# Side-chain swaps in a minibinder for an ArsR family regulator

The target is a bacterial ArsR family transcriptional regulator.

Target sequence: MKVKHLGQICVGPSISKAEIQKANKVLDKIEEIYEAETFLETLSGETRLKLVLLLQQMKELCVCDMADILGTSVSATSHQLKKLRDTNIVDTRRKSQTIYYSLKDKKKIDNILTTLNLL

Starting binder: HEEEPSEEEREEAAEDLALLLRAALRLMARLEAARRRGDGSEEAREEMARLERGIEIALRLAAHIFRNYF

The two are predicted to dock like this:
């Protein structure tokens, strides 16, 4: 059945708890698909993939060091790191006046990198 | 070296596999749309390259899951 606009049938169909739970499970799966899509696309940026590789190898780095290693500006590097943080790929920790970045789930990233033959 | 995966592990792997494949299909649809727009800008090229890599990652991970759990 193709229902593009989800026309409302307002006659109050009786829906069991099991049917409600099944519908909610489908909606949760849609959100997970969008999150997986965003995660995959974020990780697939050339600079972002390099940053992830650096953080996998170095455990924790500040923006200045990552920018120096990649030969990019601090501003551009920080922009890319924000995208990684917004998708929960990296975490930050402040030490004094410096912000350090690290992988949020190193095991997950290790598995991905191994599968890509980058480790 | 590997223990046979449990029924629970296979169920989780099947869910992950389905999720990856559906995400890849979404990325493929976006890639096709980006190719039709093909304006030649650097931003367009970067978007298409990013989508292509995302699809590759998804498919390689799906193959890995299939090989190790099924």
């Amino acid at each position: 059945m193709k229902v593009k606009h989800l026309g409302q049938i307002c006659v109050g169909p009786s829906i069991s708890k099991a049917e409600i739970q099944k519908a909610n499970k489908v909606l949760d799966k849609i959100e997970e698909i969008y999150e997986a899509e965003t995660f995959l696309e974020t990780l697939s940026g050339e600079t972002r993939l390099k940053l992830v590789l650096l953080l996998q190898q170095m455990k924790e780095l500040c923006v200045c060091d990552m920018a120096d290693i990649l030969g990019t500006s601090v501003s551009a590097t920080s922009h890319q790191l924000k995208k990684l943080r917004d998708t929960n790929i990296v975490d930050t920790r402040r030490k004094s006046q410096t912000i350090y970045y690290s992988l949020k789930d190193k095991k997950k990233i290790d598995n991905i990198l191994t599968t890509l033959n980058l480790l | 070296h590997e223990e046979e995966p449990s029924e629970e592990e296979r169920e989780e792997a099947a869910e992950d596999l389905a999720l990856l494949l559906r995400a890849a299909l979404r990325l493929m649809a976006r890639l096709e749309a980006a190719r039709r727009r093909g304006d030649g800008s650097e931003e367009a090229r970067e978007e298409m390259a990013r989508l292509e890599r995302g699809i590759e990652i998804a498919l390689r991970l799906a193959a890995h899951i299939f090989r190790n759990y099924f």

All structures and effects here are computed predictions, and real binding may differ.

## Step 1

Is L51I likely to strengthen binding? No, it probably weakens it relative to the parent, the best design so far. Leu51, in the binder's second helix, only grazes target Glu41, yet with isoleucine the model cannot place the binder reliably. So small a contact does not explain the setback.

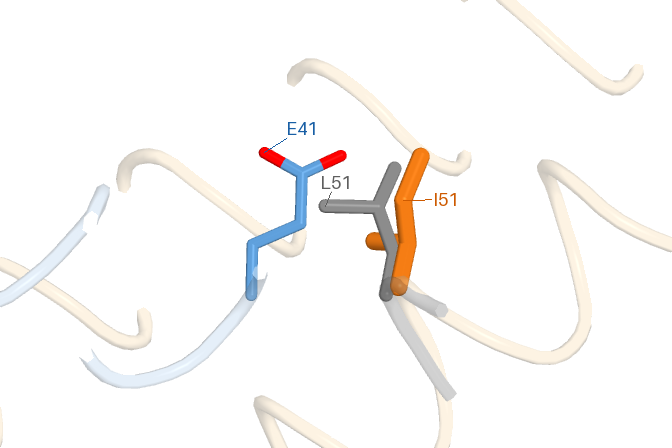
L51I near target Glu41, with the old side chain in gray, the new one in orange and target residues in blue. Each close-up shows one of several predicted models, with close polar atoms joined by dashes; the text goes by what most predictions agree on, which may be fewer bonds.

## Step 2

Suppose L27F/L51F were introduced. What would happen to binding? It would probably weaken. Leu27, in the binder's first helix, rests against target Glu37 and Leu40, while Leu51 brushes Glu41. With two phenylalanines, the complex becomes uncertain. The rings may be too bulky, though neither swap can be blamed individually.

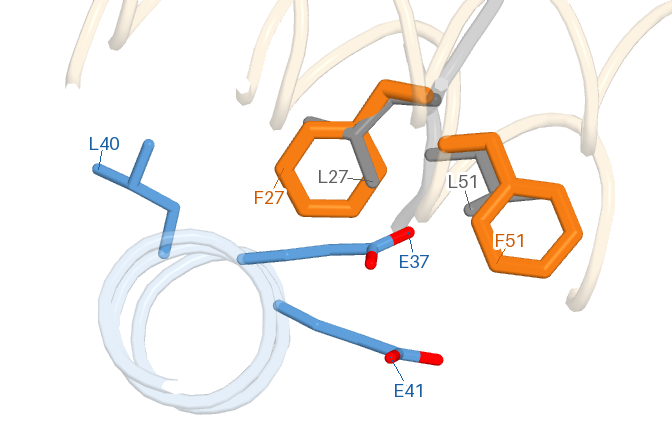
L27F/L51F with target Glu37, Leu40 and Glu41.

## Step 3

Is predicted binding impaired by R30L? Yes, it is. Arg30, in the binder's first helix, forms salt bridges with target Glu37 and Glu41. Leucine has no charge to offer these acidic side chains, which may be why no dependable binding arrangement emerges.

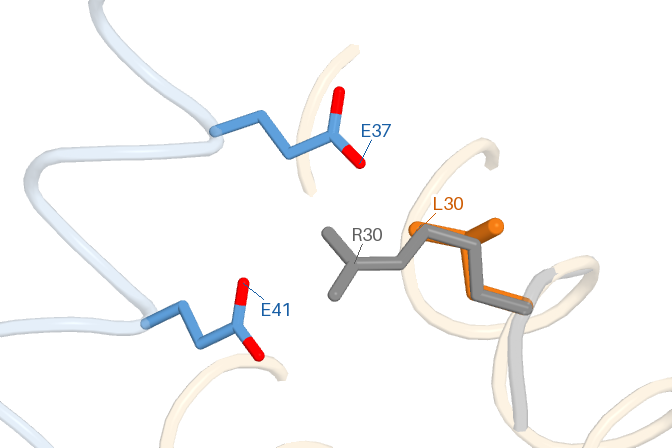
R30L laid onto the parent's pose, with target Glu37 and Glu41.

## Step 4

Is R50K likely to strengthen binding? No, weaker binding is expected. Arg50, in the binder's second helix, lies against target Glu41, Ser44 and Gly45, forming a salt bridge with Glu41 despite the like charge of target Arg48 nearby. Lysine keeps the charge, yet the binder's placement becomes doubtful. Arginine's reach and broad hydrogen-bonding tip may matter too.

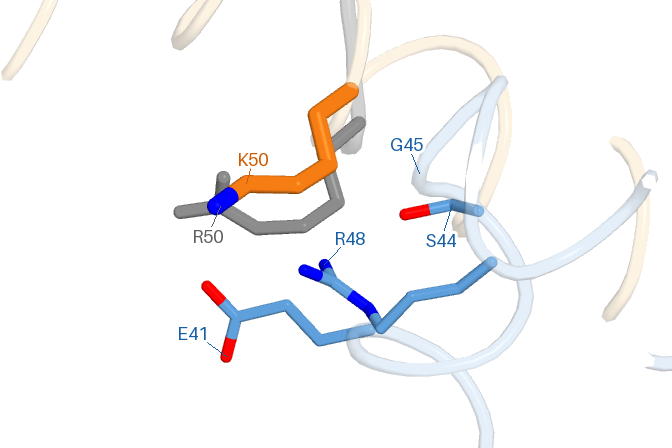
R50K with target Glu41, Ser44, Gly45 and Arg48.

## Step 5

Suppose the binder carried R53L/I57Q. How would its binding respond? It would probably weaken. In its second helix, Arg53 contacts target Ser44, and Ile57 nestles against target Leu40 and Leu116. The variant has no convincing docked position. Polar glutamine may suit those leucines poorly, but losing the arginine could also contribute.

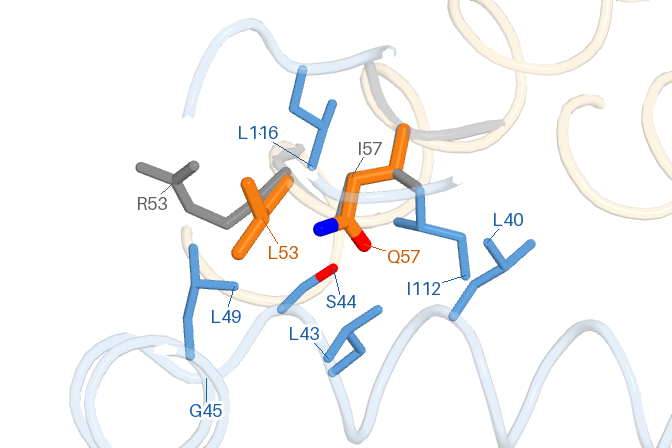
R53L/I57Q laid onto the parent's pose, with target residues including Leu40, Ser44 and Leu116.

## Step 6

Is binding impaired by L27F/R53K? Yes, according to the prediction. The swaps alter the binder's Leu27, which meets target Glu37 and Leu40, and Arg53, which meets Ser44, and the model cannot settle on a complex. Phe27 has now appeared in two weaker variants, making crowding plausible, but never alone.

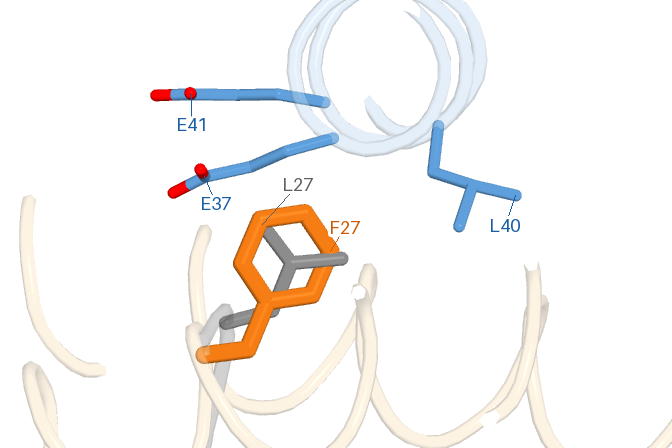
L27F with target Glu37, Leu40 and Glu41.

## Step 7

Is R22G likely to strengthen binding? Yes, likely, and this variant becomes the parent. Arg22, in the binder's first helix, leans on target Ile33, which glycine hardly reaches. The binder's Leu19 also loses contact with target Ala36. These losses do not explain the gain, though they suggest the arginine is dispensable.

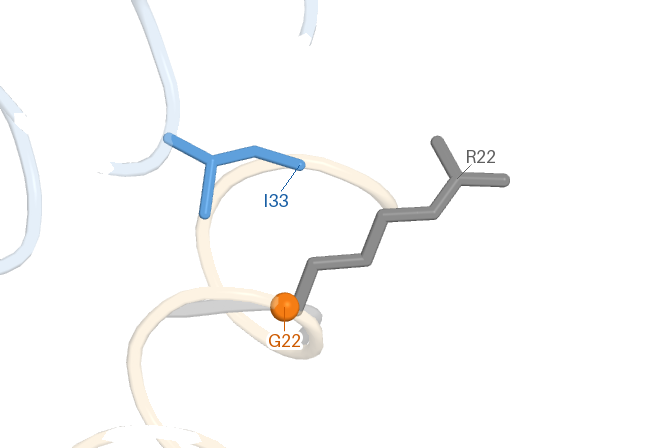
R22G beside target Ile33.

## Step 8

Suppose R30M/R50H were introduced. What would become of binding? It would probably weaken sharply. In the parent, Arg30 pairs with target Glu37 and Glu41, and Arg50 with Glu41. Methionine is neutral and histidine mostly so, and the variant cannot be docked with confidence. Losing both positive charges is a likely cause, though each swap's share is unknown.

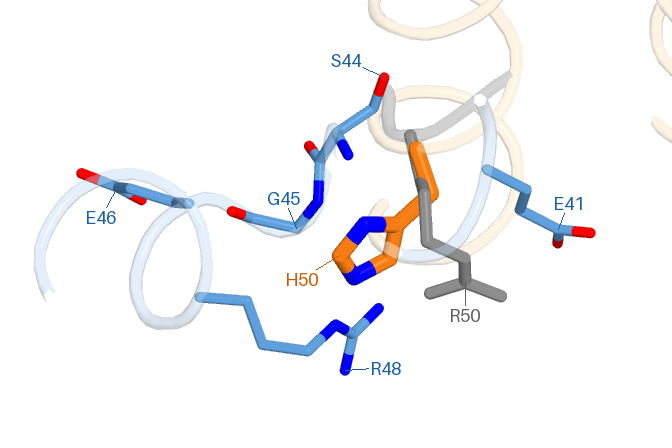
R50H laid onto the parent's pose, with target Glu41, Ser44, Gly45, Glu46 and Arg48.

## Step 9

Is predicted binding impaired by L19I? Not at all; it is greatly enhanced, and the swap joins R22G in the parent. In the binder's first helix, Leu19 touches target Lys29, Glu32 and Ile33, while isoleucine keeps only the latter two. Its branched shape may fit more snugly against Ile33, but the contacts alone do not account for so large a gain.

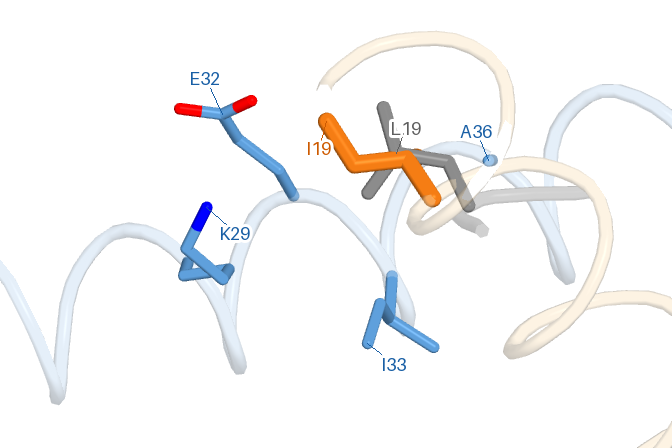
L19I with target Lys29, Glu32, Ile33 and Ala36.

## Step 10

Is R30M likely to strengthen binding? No, it probably weakens it severely. Methionine is long and flexible, but cannot replace the salt bridges from the binder's Arg30 to target Glu37 and Glu41, and the predicted complex becomes unreliable. Together with R30L, this suggests the position needs a positive charge.

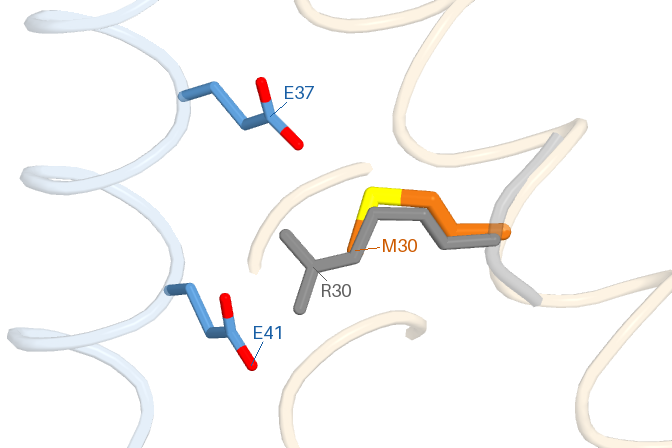
R30M laid onto the parent's pose, with target Glu37 and Glu41.

## Step 11

Suppose the binder received R26P. What would happen to its binding? It would probably be much weaker. Arg26, in its first helix, lies along target Tyr34 and Glu37 and forms a salt bridge with the latter. With proline, no clear binding mode appears. The lost charge is one likely cause, and proline may also distort the helix.

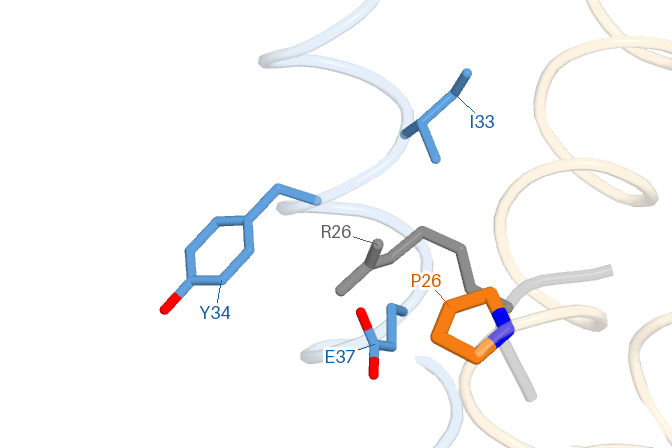
R26P with target Ile33, Tyr34 and Glu37.

## Step 12

Is binding impaired by R26Y? Yes, a large loss is predicted. A tyrosine on the binder could in principle stack against target Tyr34, but it cannot reproduce Arg26's salt bridge to target Glu37, and the docking is again uncertain. Since tyrosine is far easier on a helix than proline, the missing charge looks like the common cause.

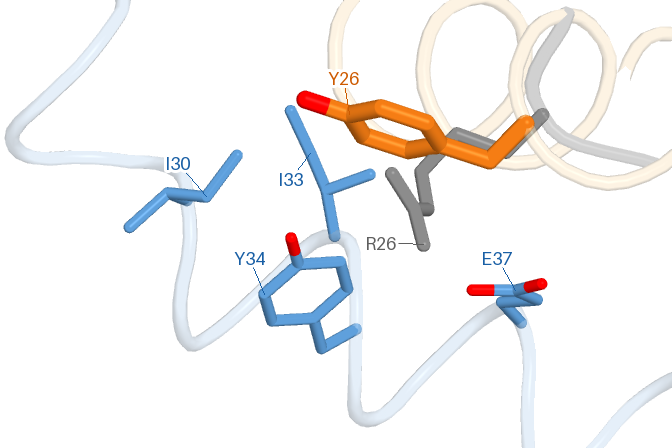
R26Y with target Ile30, Ile33, Tyr34 and Glu37.

## Step 13

Is R26M/R50Y likely to strengthen binding? No, a steep decline is expected. The binder gives up the arginines that form salt bridges with target Glu37 and Glu41, and the model finds no trustworthy place for it. The two effects cannot be separated, but the result agrees with every earlier replacement at either position.

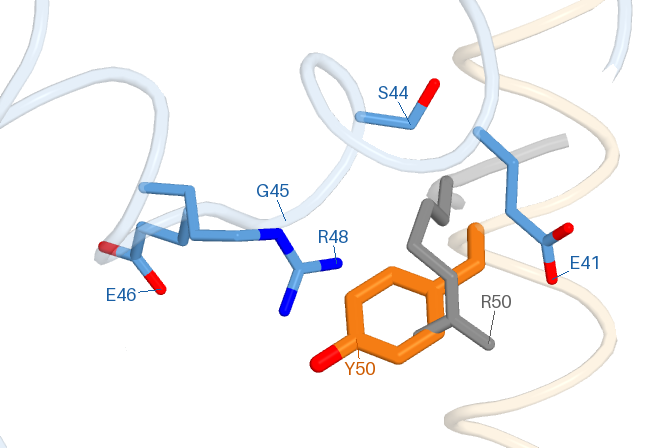
R50Y with target Glu41, Ser44, Gly45, Glu46 and Arg48.

## Step 14

Suppose A23L were introduced. How would binding change? It would probably weaken greatly. Ala23, in the binder's first helix, sits against target Ala36 and Glu37, and with leucine there the complex is poorly defined. The helices presumably approach too closely here to admit the larger side chain.

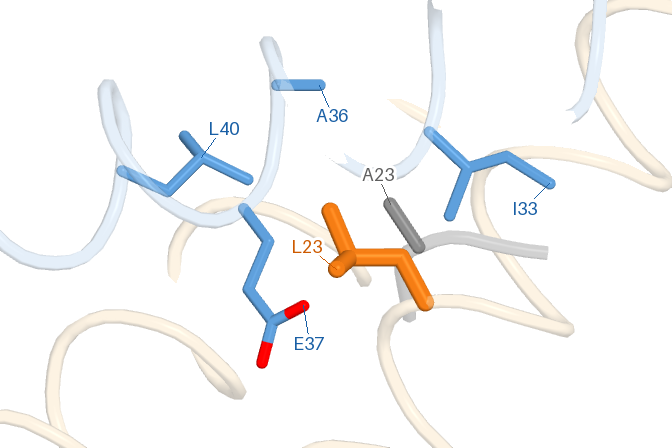
A23L with target Ile33, Ala36, Glu37 and Leu40.

## Step 15

Is predicted binding impaired by E15R/G54A? No, it is enhanced, and both swaps pass into the parent. In the binder's first helix, Glu15 skims target Lys29, whereas Arg15 lightly touches the oppositely charged Glu32. In the second, Ala54 keeps glycine's backbone hydrogen bond to target Ser44 and adds contact with Leu40. The added methyl group may fill a small gap and steady the helix, but either swap could supply the gain.

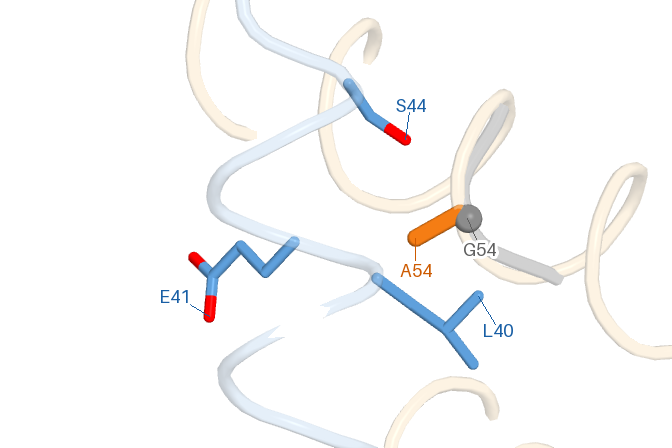
G54A with target Leu40, Glu41 and Ser44.

## Step 16

Is R36E likely to strengthen binding? No, it is probably neutral, and the parent stays as it is. Position 36, in the binder's first helix, makes no lasting contact with the target as either arginine or glutamate. That is presumably why even a charge reversal matters so little.

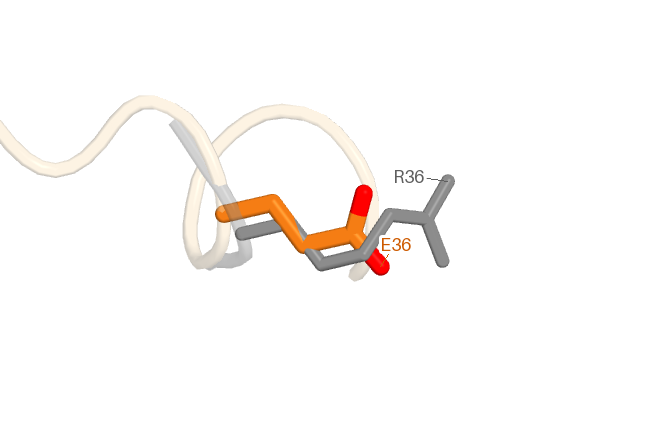
R36E, with no target residue close enough to be drawn.

## Step 17

Suppose the binder carried I19A/L20A. What would happen to its binding? It would probably weaken substantially. In its first helix, Ile19 contacts target Glu32 and Ile33, but alanine reaches only Glu32. Shortening Leu20 removes a faint contact with target Leu40, and the binder's Leu27 loses Leu40 too. Reduced hydrophobic packing is a plausible cause, with neither swap isolated.

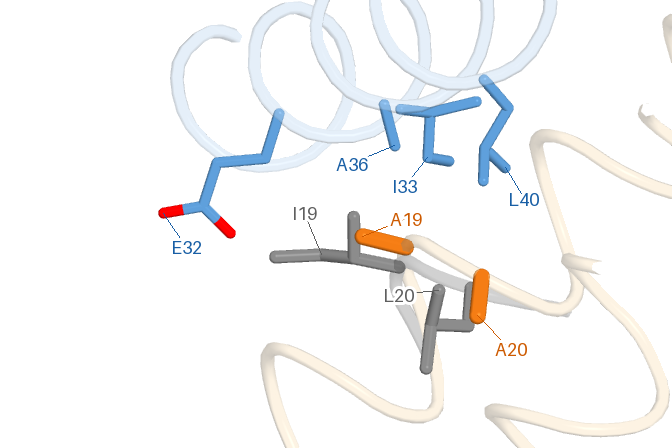
I19A/L20A with target Glu32, Ile33, Ala36 and Leu40.

## What the target wants from a binder

The best design is the one from step 15, carrying E15R/L19I/R22G/G54A. It has a confidently modelled interface and is predicted to bind far better than the starting binder.

Final binder: HEEEPSEEEREEAARDLAILLGAALRLMARLEAARRRGDGSEEAREEMARLERAIEIALRLAAHIFRNYF

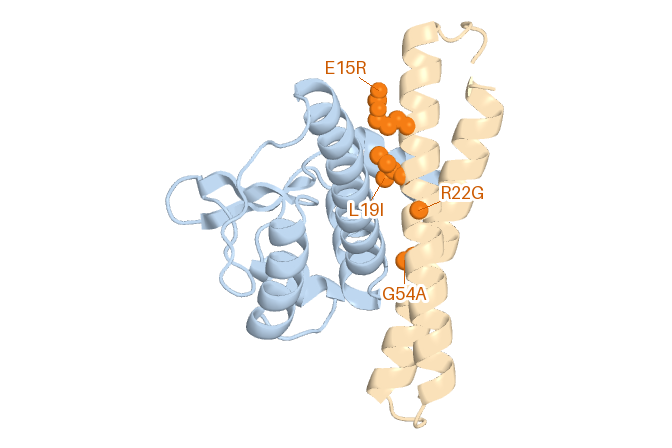
The final complex, with the target in pale blue, the binder in pale orange and side chains that differ from the start as orange spheres.

The predictions favor arginines at binder positions 26, 30 and 50, facing the target's acidic Glu37 and Glu41. Every variant that replaces one fares worse, even with lysine at 50.

Around these salt bridges, they favor closely fitted nonpolar side chains on the binder: Ile19 against target Ile33, Leu27 against Leu40, and Leu51 beside Glu41. The binder's Ile57 and Leu61 cover a hydrophobic patch formed by target Leu40, Ile112 and Leu116, while its Arg53 and Arg60 hydrogen-bond to the backbone of target Ser44 and Thr115. Positions 60 and 61 are never varied, and 27, 53 and 57 only in paired swaps.

Small residues suit other binder positions: alanine at 23, glycine at 22 and apparently alanine at 54, although its benefit cannot be separated from that of Arg15. The predictions argue against neutralizing the three salt-bridging arginines, adding bulk at 23 or trimming 19 and 20 together. Even similar side chains are not interchangeable, since replacing leucine with isoleucine is predicted to help greatly at 19 and to hurt at 51.